Biochemist: The target is a nuclease from Brevundimonas.

Its sequence is MTVALIGVMAFYVTLNWSPVGDPLPAQTAIAAMPTAIPDRATLACAVAYINDGDTLRCRDGTPIRLHAVAAREADETCSTGHPCPTATAASATHELTRLAAGRTIRCQPTGRSYNRVTAICWTPEGEEINCAMIRSGTALVWEKFERQAPLCRLR

The starting binder is GLSDEEIEALIKRLIAEHLRNYRYHREEDDDGNVYYYVVDTDIEGMELMFTDIQDLYDYLLREREARQ

Structural biologist: Every structure and every effect on binding here is a computed prediction, not a measurement.

Biochemist: Is there any binding benefit from the binder substitutions E47L, E63Q and A66E?

Structural biologist: None, they are a large predicted liability. Binder E47 forms a salt bridge with target R112, and E63 with target K144 and R147, while A66 only grazes R147. The candidate has no reliable placement, possibly because those charge pairs are gone.

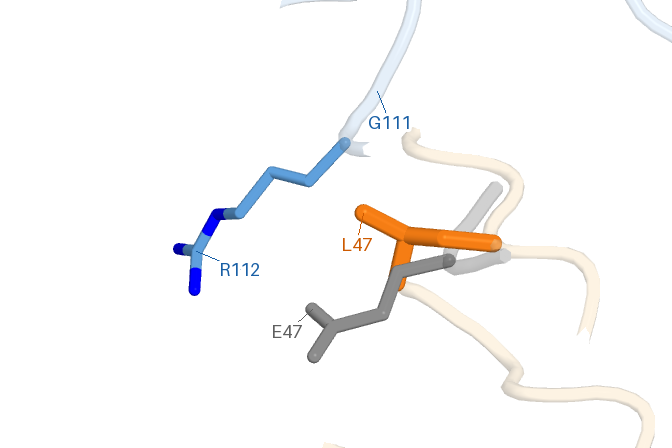
E47L, overlaid on the earlier pose near target G111 and R112, with the old side chain gray, the new one orange and target residues blue. Only one of the repeated predictions is pictured each time, with dashes for its possible hydrogen bonds; only those that persist from model to model count as bonds in the text.

Biochemist: Would the binder bind better or worse after Y22W and I43L?

Structural biologist: Worse, by prediction. Binder Y22 hydrogen-bonds to target K144, which tryptophan hardly reaches. Leucine at 43 keeps isoleucine's contact with target K144 and F145 but loses W142. A backbone hydrogen bond from binder G45 to target Y114 also goes, and new contacts elsewhere apparently don't compensate.

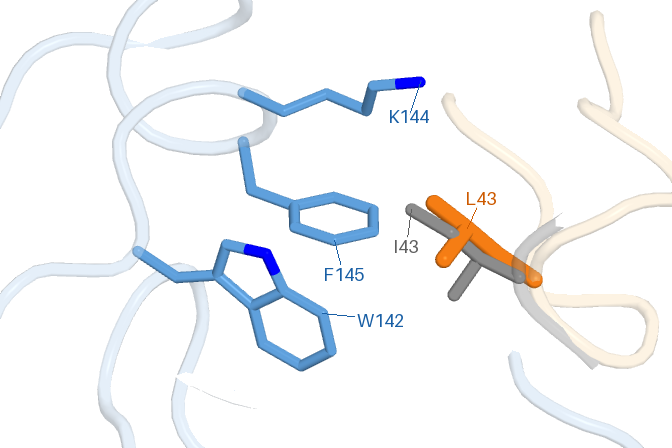
I43L beside target W142, K144 and F145.

Biochemist: Should the candidate with D40E, L48K and E63K be considered a downgrade?

Structural biologist: Yes, a large predicted downgrade, with no dependable bound arrangement. Binder D40 and E63 normally pair with target K144, and L48 rests against target F145 and Q148. The new lysines probably bring unwelcome positive charge to an already basic helix.

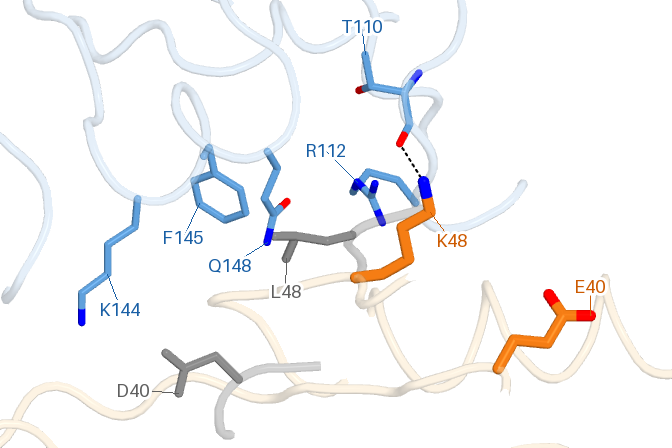
L48K and D40E with target K144, F145 and Q148.

Biochemist: Rank I43S, M46Y and E63K against the running best: which binds more strongly?

Structural biologist: The running best, still the starting design, is predicted to be far stronger. Its I43 and M46 both lean on target F145, and E63 pairs with the target's basic helix. The candidate cannot be placed reliably, so disrupted packing and charge reversal are only plausible causes.

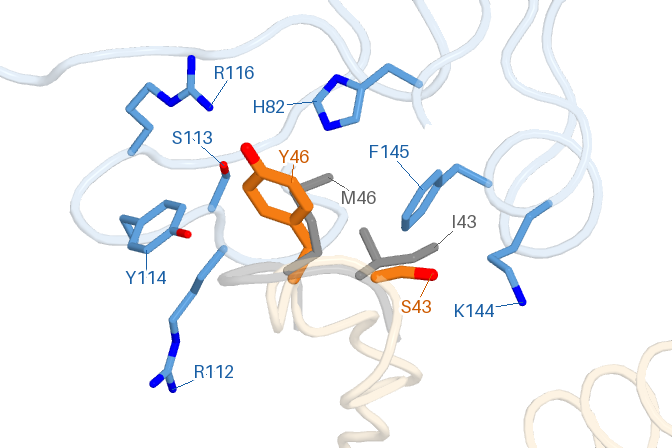
M46Y and I43S, overlaid on the earlier pose near target S113, Y114, K144 and F145.

Biochemist: Does binding gain anything from I43M, M46E and L48M?

Structural biologist: Yes, a predicted benefit, and all three carry forward. The methionines preserve the earlier packing, M43 against target W142, K144 and F145, and M48 against F145 and Q148. Binder E46 still touches target S113 and F145 and adds a hydrogen bond to S113, although binder Y59 loses its bond to the K144 backbone. The new polar contact may help, but no substitution can be credited alone.

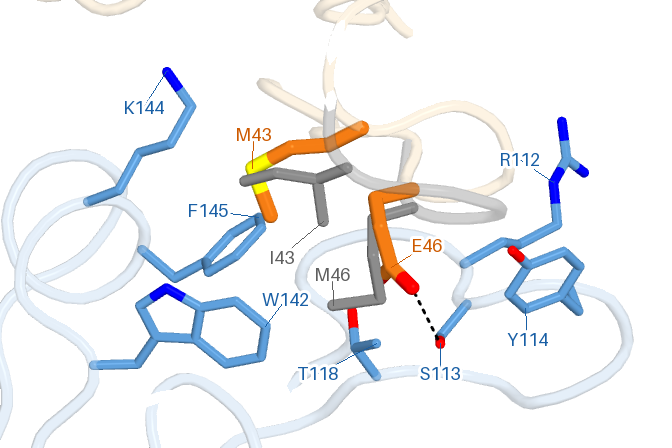
M46E and I43M with target S113, W142, K144 and F145.

Biochemist: Would the binder bind better or worse with E47A and F50H?

Structural biologist: Much worse in the prediction, which settles on no clear pose. Alanine cannot keep E47's salt bridge to target R112, and histidine is smaller and more polar than the F50 that lies against target Q148. Either could be responsible.

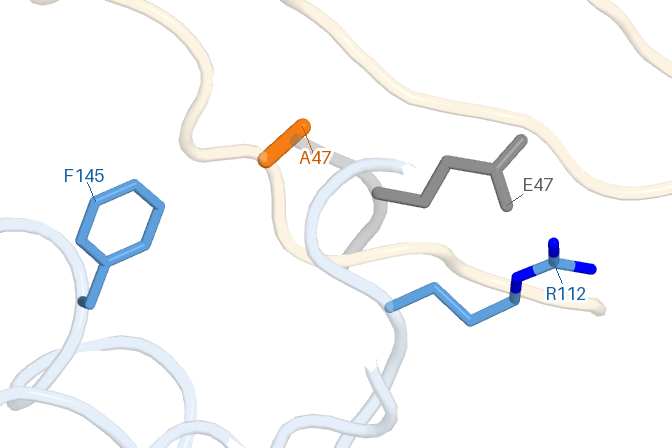
E47A with target R112 and F145.

Biochemist: Would A9V with T41K be a step down from the running best?

Structural biologist: No, essentially a lateral move as modelled, so neither is kept. Binder position 9 is in the first helix and 41 in a loop, and neither has a lasting target contact before or after.

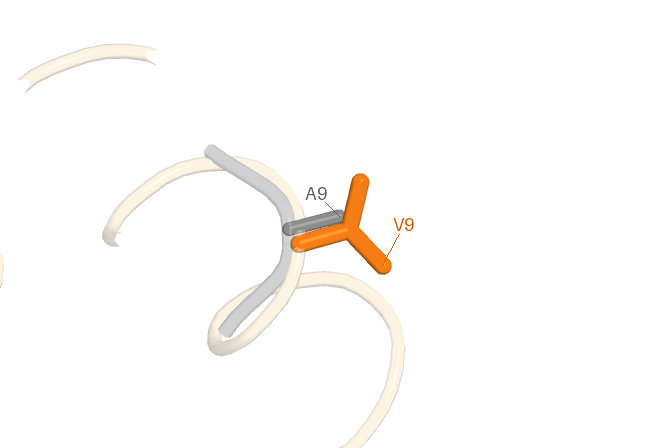
A9V, with no target residue close enough to draw.

Biochemist: Which binds more strongly, the running best or a candidate with E44I, M49L and E63S?

Structural biologist: The running best, by a wide predicted margin, so none is kept. Binder E44 has no steady target contact, but M49 lies against target P109 and T110, and serine cannot replace E63's salt bridges to target K144 and R147. Losing those charge pairs may be why the candidate has no reliable pose.

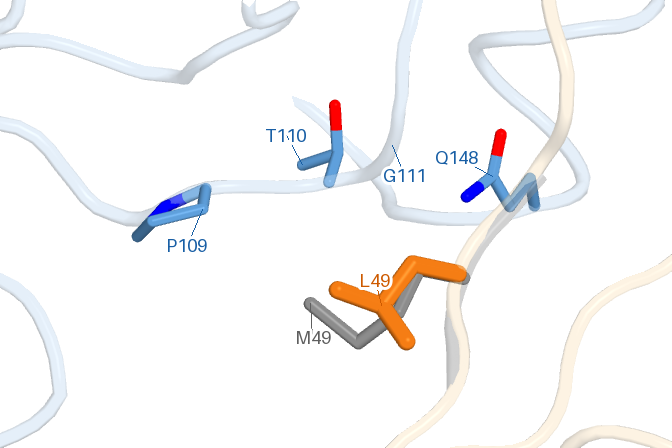
M49L, overlaid on the earlier pose near target P109, T110 and Q148.

Biochemist: Is there any benefit from N21G and A66L?

Structural biologist: Yes, a predicted benefit, and this candidate becomes the running best. In the binder's second helix, L66 reaches target R147, where alanine has no steady contact, plausibly covering the arginine's hydrocarbon stem. Binder Y59 regains its bond to the target backbone while R62 loses its own. Loop position 21 stays off the target, though glycine could contribute indirectly.

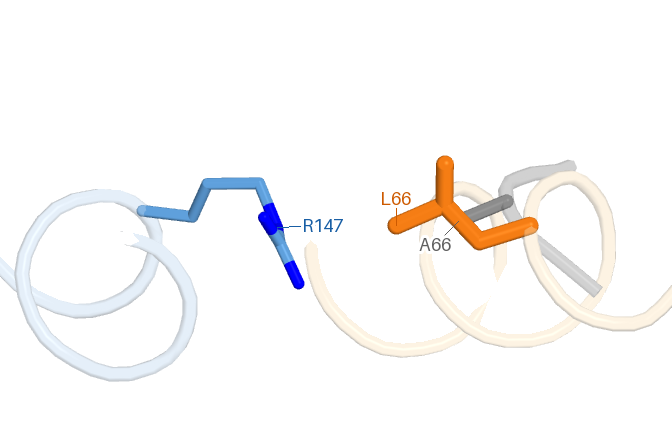
A66L beside target R147.

Biochemist: Would binding be better or worse after E28K, N33R and Y35I?

Structural biologist: Neither, it is expected to be similar, so the running best stands. These binder strand positions make no persistent target contact in either form. Binder R62 comes near the similarly charged target R147, without evident cost.

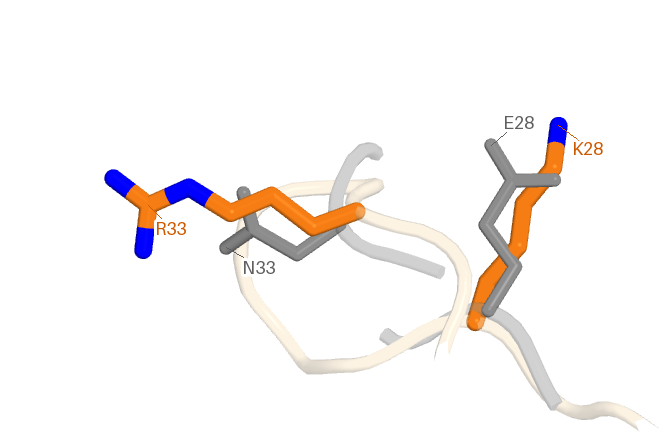
E28K and N33R, with no target residue in drawing range.

Biochemist: Does a candidate with I7A, D30E and D52Y count as a downgrade?

Structural biologist: No, it is a sideways move in the prediction, and none is adopted. These helix and loop positions of the binder stay clear of the target, which probably explains their tolerance.

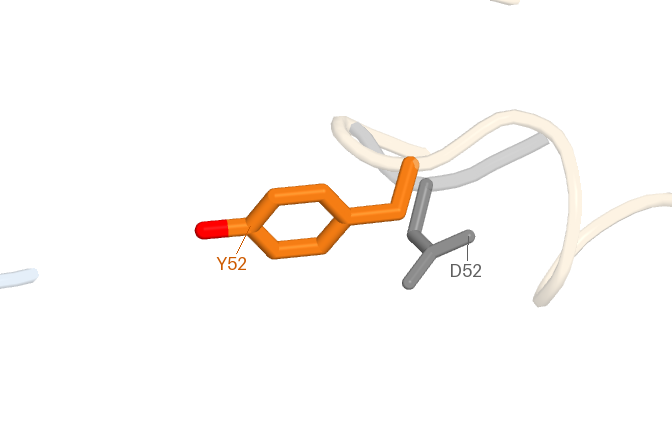
D52Y, with no target residue near enough to show.

Biochemist: How does F50I with L66A rank against the running best?

Structural biologist: It is computed to bind far more weakly. Isoleucine loses F50's contact with target Q148, and alanine merely brushes target R147. Binder M49 also stops packing against target T110. Earlier designs manage with A66, which casts suspicion on F50I without isolating it.

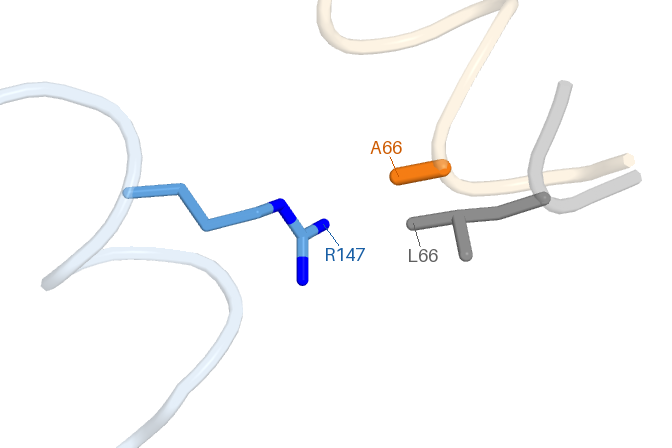
L66A beside target R147.

Biochemist: Do E46N, E47R and E63D bring any binding benefit?

Structural biologist: None, they are a large predicted liability, with no trustworthy pose. Binder E46 bonds to target S113, E47 to the R112 backbone, and E63 to K144 and R147. Arginine may repel R112, and the shorter side chains at 46 and 63 may fall short of their partners.

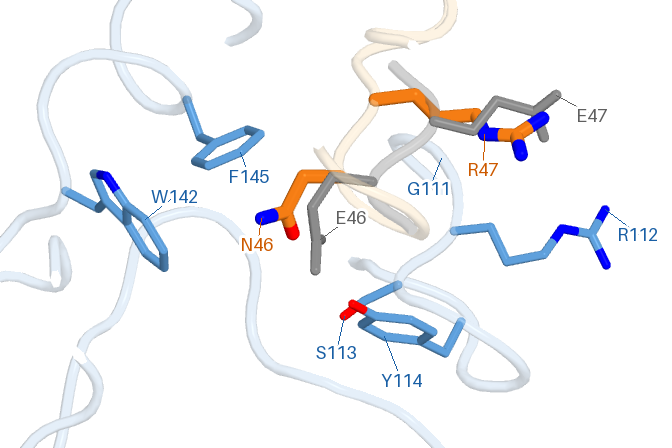
E46N and E47R, overlaid on the earlier pose near target R112, S113 and F145.

Biochemist: Better or worse after D40E and M48F?

Structural biologist: Worse, as modelled. Binder E40 keeps the salt bridge to target K144 but loses aspartate's packing there. F48 adds K144 to methionine's contacts with F145 and Q148, yet binder M43 loses target W142 and binder Y59 its hydrogen bond. The extra bulk may displace neighbours.

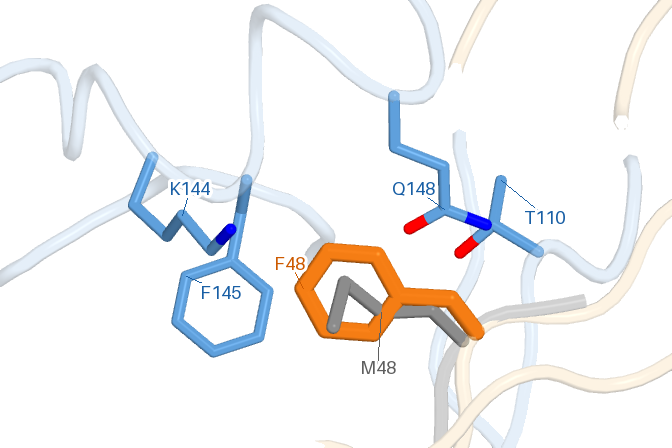
M48F with target T110, K144, F145 and Q148.

Biochemist: Should I regard Y22F with E46A as a downgrade?

Structural biologist: Yes, a predicted downgrade. Phenylalanine lacks the hydroxyl that bonds to target K144, and alanine keeps contact with target F145 but gives up S113. Both remove hydrogen bonds, and their shares can't be separated.

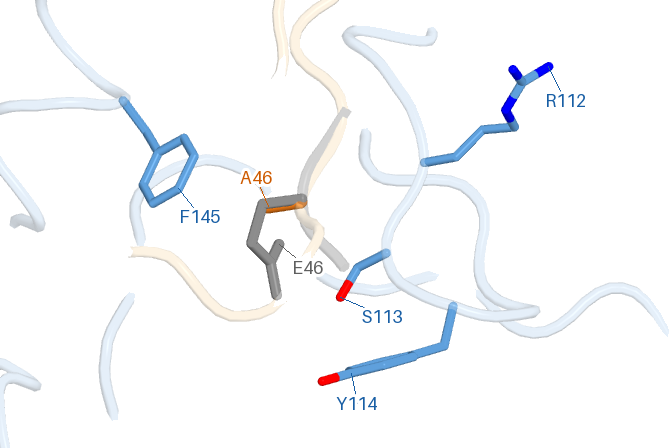
E46A with target S113, Y114 and F145.

Biochemist: Rank R62V with E63L against the running best.

Structural biologist: The running best is predicted to bind more strongly. Neither new side chain holds onto the target. Binder R62 only skims target R147 beforehand, so losing E63's salt bridges to K144 and R147 seems the likelier cause.

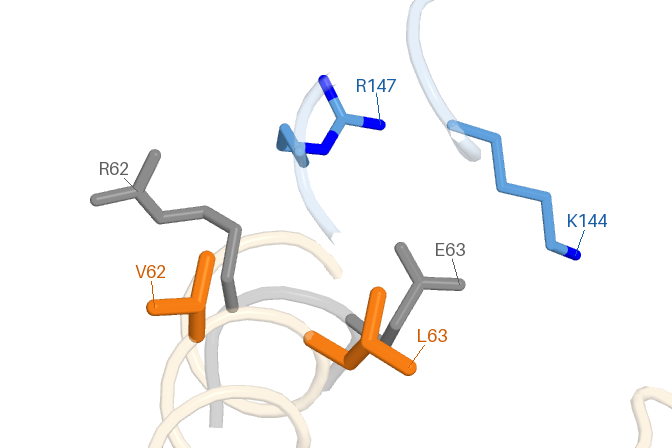
E63L and R62V with target K144 and R147.

Biochemist: Any binding benefit from I7A, D31N and Y37M?

Structural biologist: No predicted benefit and no harm, so nothing carries forward. Binder positions 7 and 31 remain off the target. M37 just brushes target R112, where tyrosine has no steady contact, and binder E27 gains a salt bridge to R112 without apparent reward.

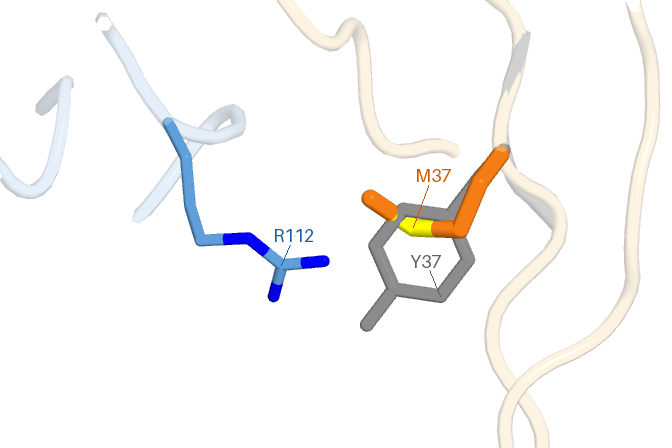
Y37M beside target R112.

Biochemist: Would the binder bind better or worse after D40E and E63A?

Structural biologist: Much worse by prediction, and the pose is uncertain. Binder D40 and E63 both pair with target K144, and E63 with R147 too. Lengthening one acid while removing the other may undo that arrangement.

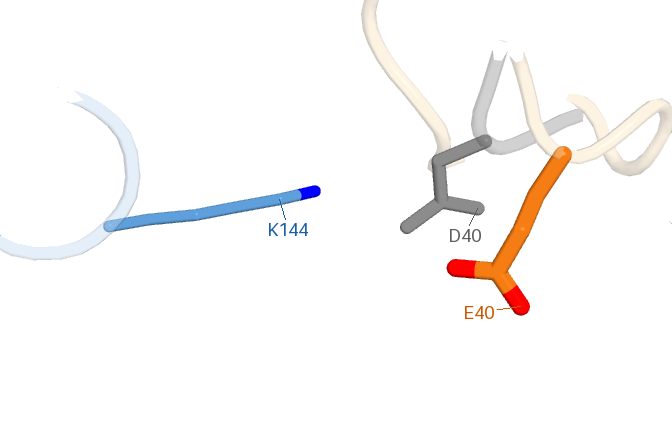
D40E beside target K144.

Biochemist: Is a candidate with G45A, E46Q and L66M a downgrade from the running best?

Structural biologist: Yes, a downgrade, the prediction says. Alanine loses G45's backbone bond to target Y114, perhaps because the loop needs glycine's flexibility. Binder Q46 retains target F145 but loses S113, while M66 lies against target R147 as leucine does.

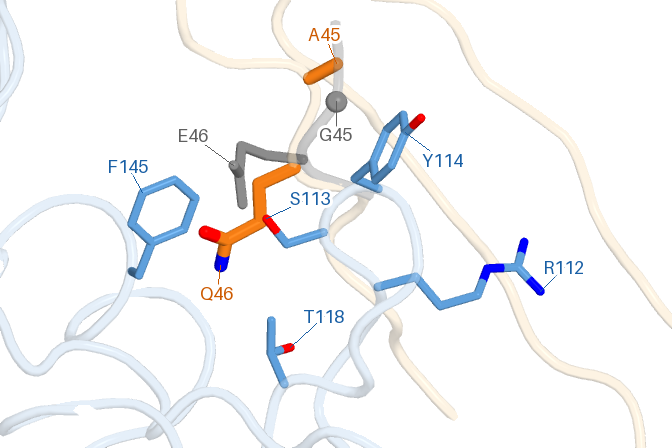
E46Q and G45A with target S113, Y114 and F145.

Biochemist: Which design is best overall?

Structural biologist: The one carrying N21G, I43M, M46E, L48M and A66L, predicted to bind far better than the start, with a confidently modelled interface.

Its sequence is GLSDEEIEALIKRLIAEHLRGYRYHREEDDDGNVYYYVVDTDMEGEEMMFTDIQDLYDYLLRERELRQ

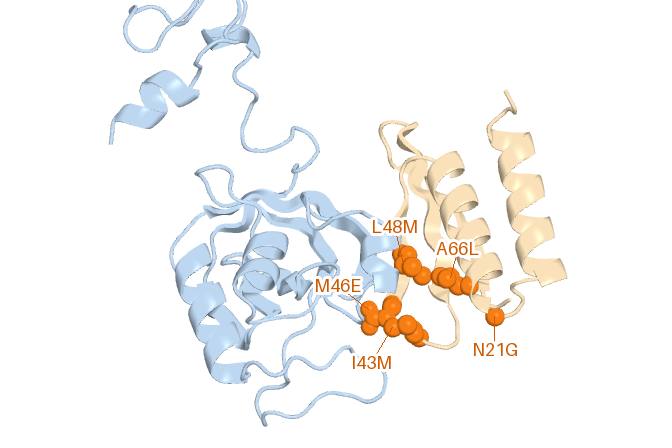
The final complex, with the target pale blue, the binder pale orange and side chains that differ from the start as orange spheres.

Biochemist: What does this target want from a binder?

Structural biologist: The predictions favor backbone hydrogen bonds from binder G45, E47 and M49 to target Y114, R112 and T110. They favor acids at binder 40 and 63 facing the target's basic helix, with binder Y22 and Y59 bonding to target K144 and binder E46 to target S113. Methionines at 43 and 48 suit the patch around target F145, while F50 covers target Q148 and L66 covers target R147. They disfavor positive charge facing the target's basic residues, loss of E63, and trimming the packing or hydrogen-bonding side chains, though these substitutions come in groups and individual roles remain inferences.